The only tryptophan in the target chain sits in a loop of the binding site, a broad aromatic surface among greasy and charged neighbors. The target is 6,7-dimethyl-8-ribityllumazine synthase from Corynebacterium glutamicum, an enzyme of riboflavin biosynthesis. Every structure and binding outcome described here comes from computational prediction, not from experiment.

Target sequence: MAKEGLPAVELPDASGLKVAVVTARWNAEICDRLHKHAVDAGRAAGATVSEYRVIGALELPVVVQELARTHDAVVALGCVVRGGTPHFDYVCDSVTEGLTRIALDTSTPIGNGVLTTNTEEQAVERSGGEGSVEDKGAEAMVAALDTALVLSQIRATEG
Starting binder sequence: GEGNPVPLGEVKSSRQLLDFSMAFFAGFFRFLAENGIAYASLETEEDHAEAMLAFVKENPRFSEEDARDMAELLFSQ

Predicted complex (target, then binder):
């Protein structure tokens, strides 16, 4: 159904890397799938994957900040669907800004798999389930690992 | 302007929300740890609101209104 565009993600060789996955609970069916696909991708790439859960996306930045101190990469996953509240844009933008700031402050790759969509159907389509056009959980993990490998290479050549 | 974030009810931008939430949750998670409260035991909005109210009573940089507003916001995502 989704064409061959669903993620035949090329998995890096992430043997020796330690990655944390932190996933919000809200919109659980979608978030559980994001989580599973990210964890599966990380482990298939050979990484050691640690798993963490929080309630909502607003908790992600502080938890990711703490995990970034002790992991080679961190993947943040969540699902925020517009519910007609004026707070939606602030929540989505603050989480994105926070994750970006943490990556820059810690020099630790942060894979951002926080879905922010106007409808639940749009989020389902990006969750990697049947009929999806994206697998955001797996994509965020692979991007984080790819970046961690680049950073590892850079740091190894400094010495 | 100094290190305290604006009250949650006065937030007017994503930066202010981020600054508030980073400070609030860093303090809140520390409070839970210091009091032996397992984060996983907080399952409902009411559980969070009660724990956050207890937190802000010991941390006057935040108000009871902040605690109630944060619990509501967290569960409206």
């Amino acid at each position: 159904m989704a064409k061959e565009g669903l993620p035949a993600v090329e998995l890096p060789d992430a043997s020796g890397l330690k990655v944390a996955v932190v996933t919000a609970r809200w919109n659980a069916e979608i978030c559980d799938r994001l989580h599973k696909h990210a964890v599966d991708a990380g482990r298939a790439a050979g990484a050691t994957v640690s798993e963490y859960r929080v309630i909502g996306a607003l908790e992600l930045p502080v938890v990711v900040q703490e995990l970034a101190r002790t992991h080679d990469a961190v993947v943040a996953l969540g699902c925020v669907v517009r519910g007609g509240t004026p707070h939606f844009d602030y929540v989505c933008d603050s989480v994105t800004e926070g994750l970006t700031r943490i990556a820059l402050d810690t020099s630790t790759p942060i894979g951002n798999g926080v879905l922010t969509t106007n409808t639940e159907e749009q989020a389902v389509e990006r969750s990697g389930g049947e009929g999806s056009v994206e697998d955001k959980g797996a994509e965020a993990m692979v991007a984080a690992l790819d970046t961690a490998l680049v950073l590892s290479q850079i740091r190894a050549t400094e010495g | 302007g100094e290190g305290n974030p604006v009250p949650l009810g006065e937030v007017k931008s994503s930066r202010q929300l981020l600054d508030f939430s980073m400070a609030f949750f860093a303090g809140f998670f520390r409070f839970l740890a210091e009091n032996g409260i397992a984060y996983a035991s907080l399952e409902t909005e009411e559980d969070h609101a009660e724990a956050m109210l207890a937190f802000v009573k010991e941390n006057p940089r935040f108000s009871e209104e902040d605690a109630r507003d944060m619990a509501e916001l967290l569960f409206s995502q």

That tryptophan is W26. Near it lie I55 and G56, then a helix carrying L58, E59, P61, V62 and V63. A second helix offers Y90, V91, D93, S94, E97, G98 and R101. The site therefore mixes nonpolar patches with acidic side chains, chiefly E59, D93 and E97. The starting binder lays its helix 1 along both target helices, while its helix 3 and final loop cover L58, H87 and the W26 region. It serves as the parent sequence for step 1.

Step 1 combines the mutations L73R, in helix 3, and Q77G, in the loop at the binder's end. Affinity is expected to stay about the same, so the parent sequence is kept. L73 packs against target L58 and H87, whereas R73 only grazes H87. Q77 rests on W26, G56 and L58, and its side chain hydrogen-bonds to the backbone of A57; G77 keeps only faint contact with W26 and C79. The contacts don't show why these losses cost so little.

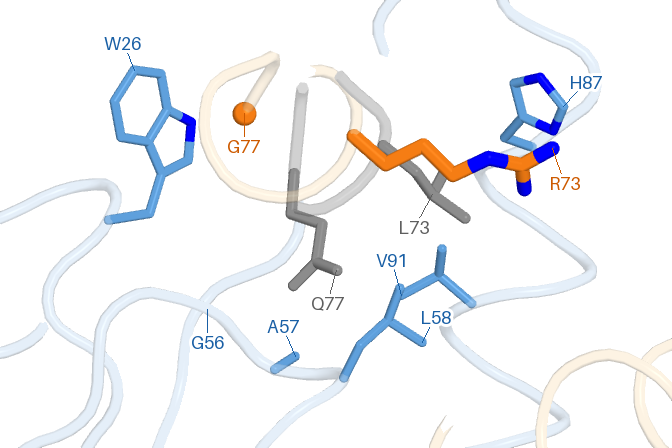
Q77G and L73R near target residues W26, G56, A57, L58, H87 and V91, with the old side chains gray, the new ones orange and the target's residues blue. Throughout, dashed lines are the polar contacts of just the one model drawn; the text follows the consensus of the predictions, so the two can differ.

Step 2 brings A26M in helix 1 and L74V in helix 3. Together they are expected to reduce affinity, and the parent sequence stands. M26 gains packing on V62, which A26 hardly reaches. V74 still packs on I55 but gives up G56 and E59, both covered by L74. The smaller valine may leave too much of that surface uncovered, though the pair is never separated.

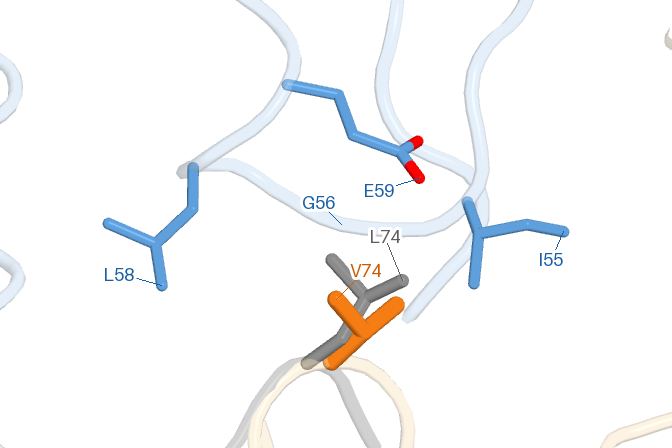
L74V beside target residues I55, G56, L58 and E59.

Step 3 makes the mutations L18V, in helix 1, and L73K, in helix 3. This pair is expected to reduce affinity greatly; the parent sequence is unchanged. L18 packs on P61, S94, E97 and G98, but V18 keeps only S94 and E97. K73 has slight contact with L58 and H87, and the unmutated M22 loses V62. Since L73R is tolerated in step 1, the shorter side chain at 18 is a suspect, not a proven cause.

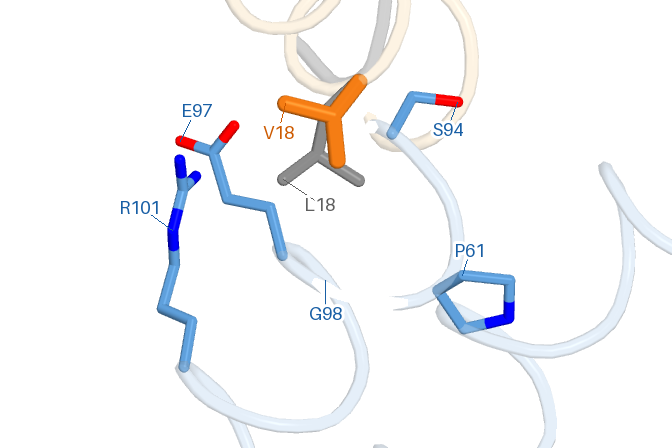
L18V beside target residues P61, S94, E97, G98 and R101.

Step 4 joins F25M in helix 1 with L73M and S76N in helix 3. The trio is expected to reduce affinity, so nothing is carried forward. M25 retains E59 and V62 but loses the L58 contact of F25. M73 packs on L58 and H87 just as L73 does, and N76 grazes W26 much like S76. Elsewhere F29 loses E59 and Q77 loses W26. Losing the aromatic ring at 25 may contribute.

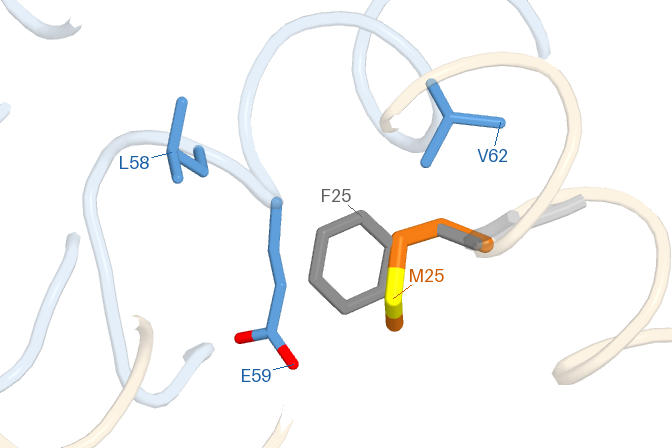
F25M beside target residues L58, E59 and V62.

Step 5 introduces S14D and F25W in helix 1, with Y39W in a loop. Affinity is expected to fall greatly, and the parent sequence remains. S14 packs on Y90, D93 and S94; F25 covers L58, E59 and V62; Y39 packs on V54 while its side chain hydrogen-bonds to E59 and to the backbone of I55. The model doesn't settle on a placement for the mutant, so its new contacts cannot be read. One plausible factor is the negative charge of D14 arriving near D93.

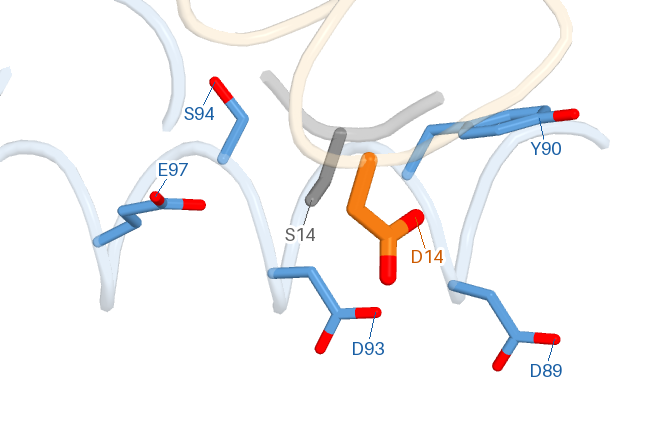
S14D beside target residues D89, Y90, D93, S94 and E97.

Step 6 places D19E, S21F and M22Y together in helix 1. A large reduction in affinity is expected, and the parent sequence is retained. D19 and S21 make only light contact, with R101 and L58 respectively, while M22 packs on P61, V62 and Q65. Again the predicted placement is too uncertain to compare contacts. Two bulky aromatic side chains next to each other may be more than this surface accommodates.

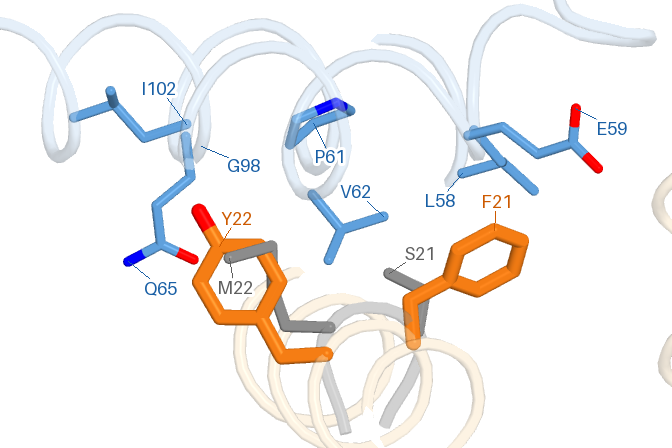
M22Y and S21F beside target residues L58, E59, P61, V62, Q65, G98 and I102.

Step 7 combines R15V and L18F in helix 1 with Q77D in the final loop. The set is expected to reduce affinity, leaving the parent sequence in place. R15 packs on E97 and forms a salt bridge with it, despite having the like-charged R101 nearby; V15 only skims E97. F18 keeps P61 and G98, adds R101 and gains a backbone hydrogen bond to S94, but gives up packing on S94 and E97. D77 exchanges the contacts of Q77 for a backbone-to-backbone hydrogen bond with G84. New contacts also appear from S14 to E97, E45 to W26 and H48 to E59. Uncharged valine cannot replace the salt bridge, which may outweigh these gains.

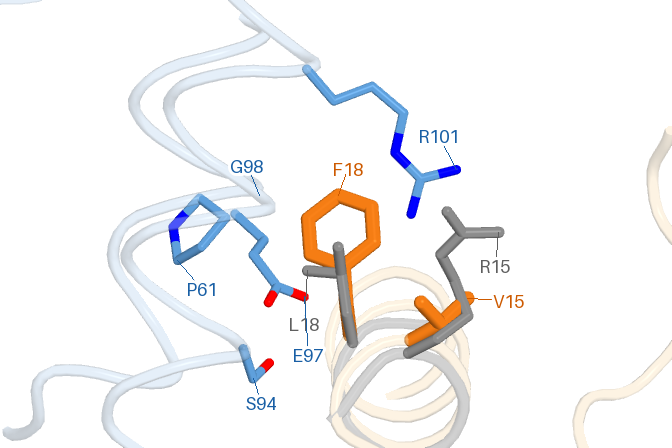
L18F and R15V beside target residues P61, S94, E97, G98 and R101.

Step 8 tests V11Y in a loop, F25M in helix 1 and L73Y in helix 3. These are expected to reduce affinity greatly, so the parent sequence holds. V11 has little contact with Y90, F25 packs on L58, E59 and V62, and L73 on L58 and H87. No dependable placement emerges for the mutant, and the contacts cannot explain the loss or assign it to one mutation.

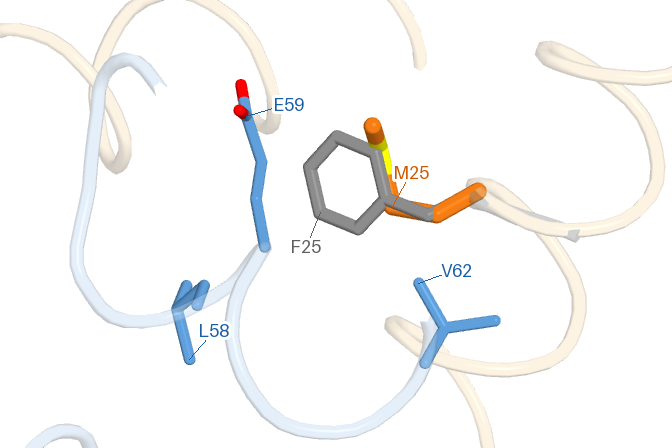
F25M beside target residues L58, E59 and V62.

Step 9 pairs V11W and E43D, both in loops, with R15H in helix 1. The combination is expected to reduce affinity, and the parent sequence continues unchanged. W11 touches Y90 as lightly as V11 does. H15 packs on E97 and hydrogen-bonds to both E97 and R101, but the salt bridge of R15 is gone. The backbone hydrogen bond from E43 to R25 also disappears with D43. Histidine carries positive charge less reliably than arginine, a possible reason for the poorer match to E97.

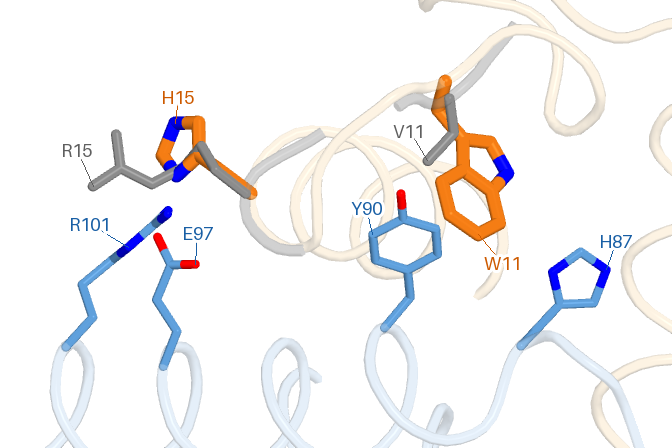
R15H and V11W beside target residues H87, Y90, E97 and R101.

Step 10 makes F25L in helix 1 and H48F in helix 2. Affinity is expected to be essentially unchanged, and the parent sequence is not replaced. L25 keeps E59 and V62 but loses L58, while F48 packs on I55 just as H48 does. The unmutated F29 loses its packing on E59. Both new side chains are nonpolar, which may be enough for their greasy neighbors.

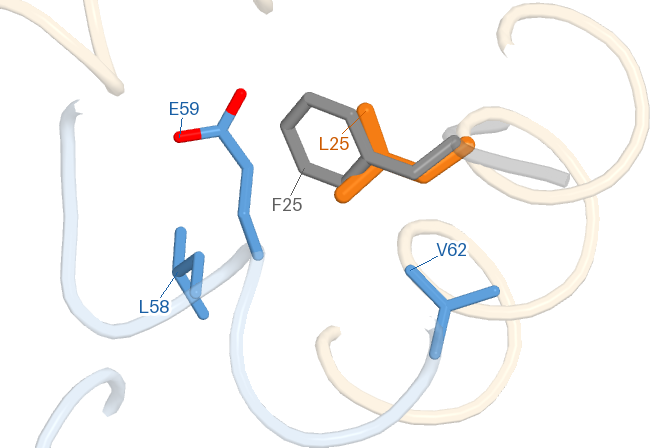
F25L beside target residues L58, E59 and V62.

Step 11 puts S21T and F29Y into helix 1. The pair is expected to enhance affinity, and both mutations enter the new parent sequence. T21 packs on L58, which S21 only brushes. F29 packs on E59, V62 and V63; Y29 keeps both valines and forms a hydrogen bond with E59. F25, unmutated, loses L58. Tyrosine combines an aromatic ring with a polar hydroxyl, a plausible fit for an acid beside valines, although the share owed to S21T is unknown.

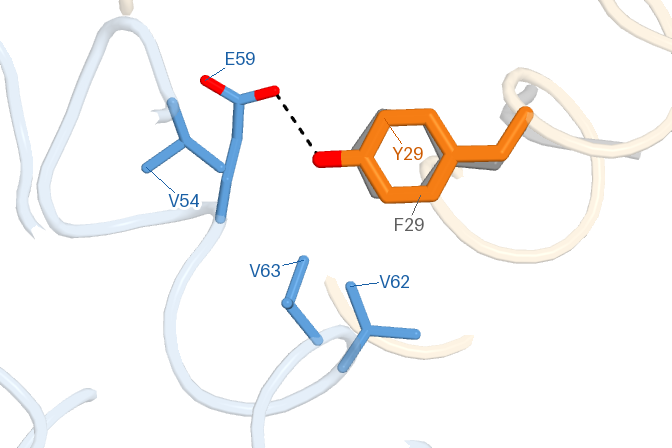
F29Y beside target residues V54, E59, V62 and V63.

Step 12 adds S13P, in a loop, and R15L, in helix 1, to this parent. Affinity is expected to drop greatly, so neither mutation is kept. P13 packs on Y90, which S13 scarcely meets, and L15 still packs on E97 but without the salt bridge. K12 gains a salt bridge with E97 while losing its backbone hydrogen bond to Y90. S14 and L18 gain backbone hydrogen bonds to S94; F75 loses W26 and Q77 loses G56. With contacts both won and lost, the predicted interface doesn't explain so large a fall.

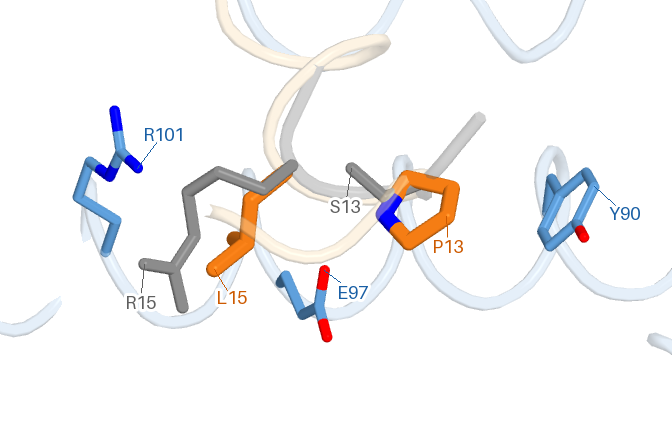
R15L and S13P beside target residues Y90, E97 and R101.

Step 13 takes H48V in helix 2 and Q77L in the final loop. The expected affinity is about level with the parent sequence, which stays. V48 only lightly touches I55. L77 packs on T85 instead of W26, G56 and L58, and the bond to the backbone of A57 is lost. So are the D19 salt bridge with R101, the backbone hydrogen bond from L74 to W26, and the packing of F75 on W26. Why so many losses cost so little is not apparent from the contacts.

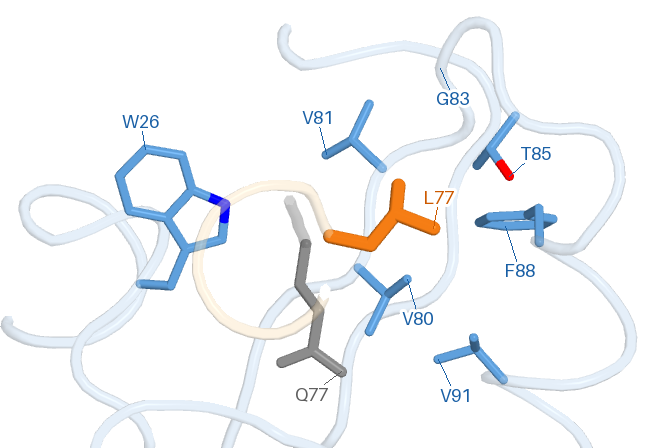
Q77L beside target residues W26, V80, V81, G83, T85, F88 and V91.

Step 14 unites E2D in a loop, F25V in helix 1 and H48F in helix 2. Together they are expected to enhance affinity, and all three join the parent sequence. Neither E2 nor D2 has steady contact with the target. F25, which packs only on E59 in this parent, gives way to V25, which packs on E59 and V62. F48 holds I55 as H48 does. M22 loses Q65, and L74 loses I55 and G56. A compact nonpolar side chain may suit V62, but the three mutations are not tested apart.

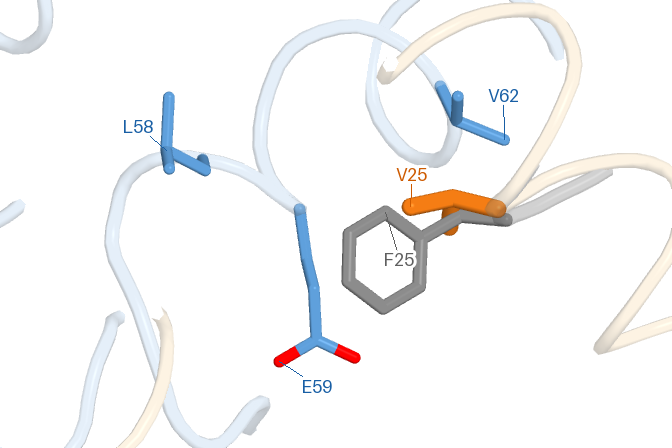
F25V beside target residues L58, E59 and V62.

Step 15 applies Y29F in helix 1 and L74F in helix 3. A large reduction in affinity is expected, and the parent sequence is kept. F29 still packs on V62 and V63 but lacks the hydrogen bond of Y29 to E59. F74 packs on E59 like L74, yet the backbone hydrogen bond from 74 to W26 vanishes, with Q77 gaining one instead. V25 loses E59 and F75 loses W26. Phenylalanine has no polar group to offer E59, which may account for part of the fall.

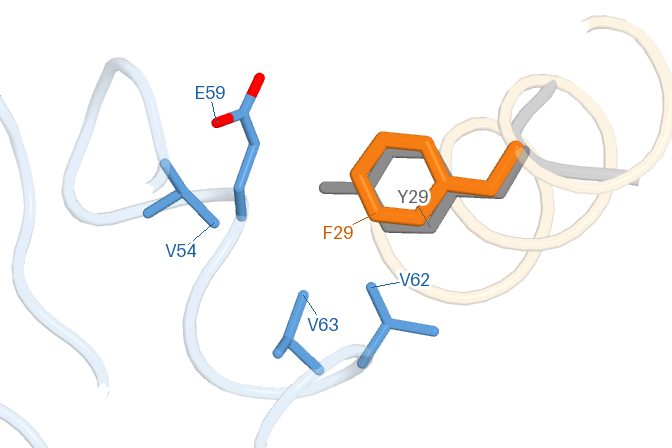
Y29F beside target residues V54, E59, V62 and V63.

Step 16 sets L74E and S76E in helix 3. They are expected to reduce affinity greatly, and the parent sequence stands. E74 keeps the backbone hydrogen bond to W26 but brings a like charge close to E59, where L74 packs. E76 packs on T85, while S76 just grazes G84, T85 and P86. S14 gains a hydrogen bond to E97, L17 loses L58, and Y29 shifts its hydrogen bond from E59 to the backbone of I55, gaining I55 packing but losing V62. Repulsion between E74 and E59 is a likely contributor.

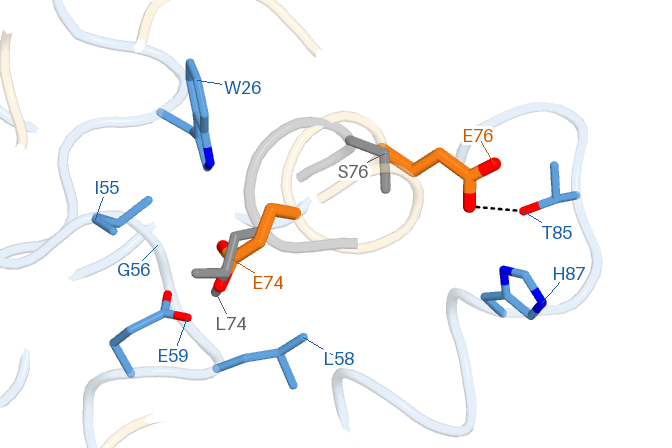
L74E and S76E beside target residues W26, I55, G56, L58, E59, T85 and H87.

The best design overall is the parent sequence from step 14, carrying E2D, S21T, F25V, F29Y and H48F. Its affinity is expected to be greatly enhanced over the starting design, though whether it binds in reality is unknown.

Final binder sequence: GDGNPVPLGEVKSSRQLLDFTMAFVAGFYRFLAENGIAYASLETEEDFAEAMLAFVKENPRFSEEDARDMAELLFSQ

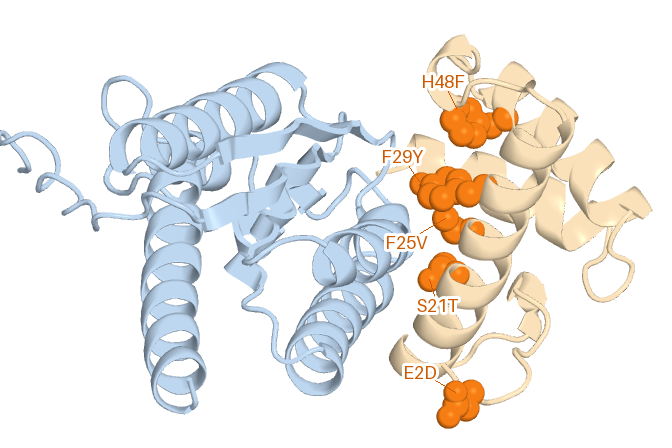
The whole final complex, with the target pale blue, the binder pale orange and the side chains that differ from the start shown as orange spheres.

For this target, the predictions favor a helix 1 that is nonpolar where it meets L58, P61 and V62, and polar where it meets acids. At 29, tyrosine looks best, packing on V62 and V63 while hydrogen-bonding to E59. At 25, valine belongs to an improved set and leucine is tolerated, while methionine and tryptophan appear only in weaker ones. Threonine at 21 accompanies a gain; phenylalanine there accompanies a large loss. Leucine at 18 and arginine at 15, facing E97, are worth keeping, since every set that replaces either is predicted to be weaker.

Elsewhere, leucine at 74 is favored over valine, phenylalanine or glutamate, and tyrosine at 39 contributes contacts to V54, I55 and E59. Position 48 accepts nonpolar side chains beside I55. Position 77 tolerates glycine or leucine, and 73 tolerates arginine in one pair, so neither seems to be a strict anchor. The main thing to avoid is added negative charge near E59 or D93, followed by bulky aromatic replacements in the middle of helix 1. Most of these lessons come from mutations made together, so they are best treated as leads to test one at a time.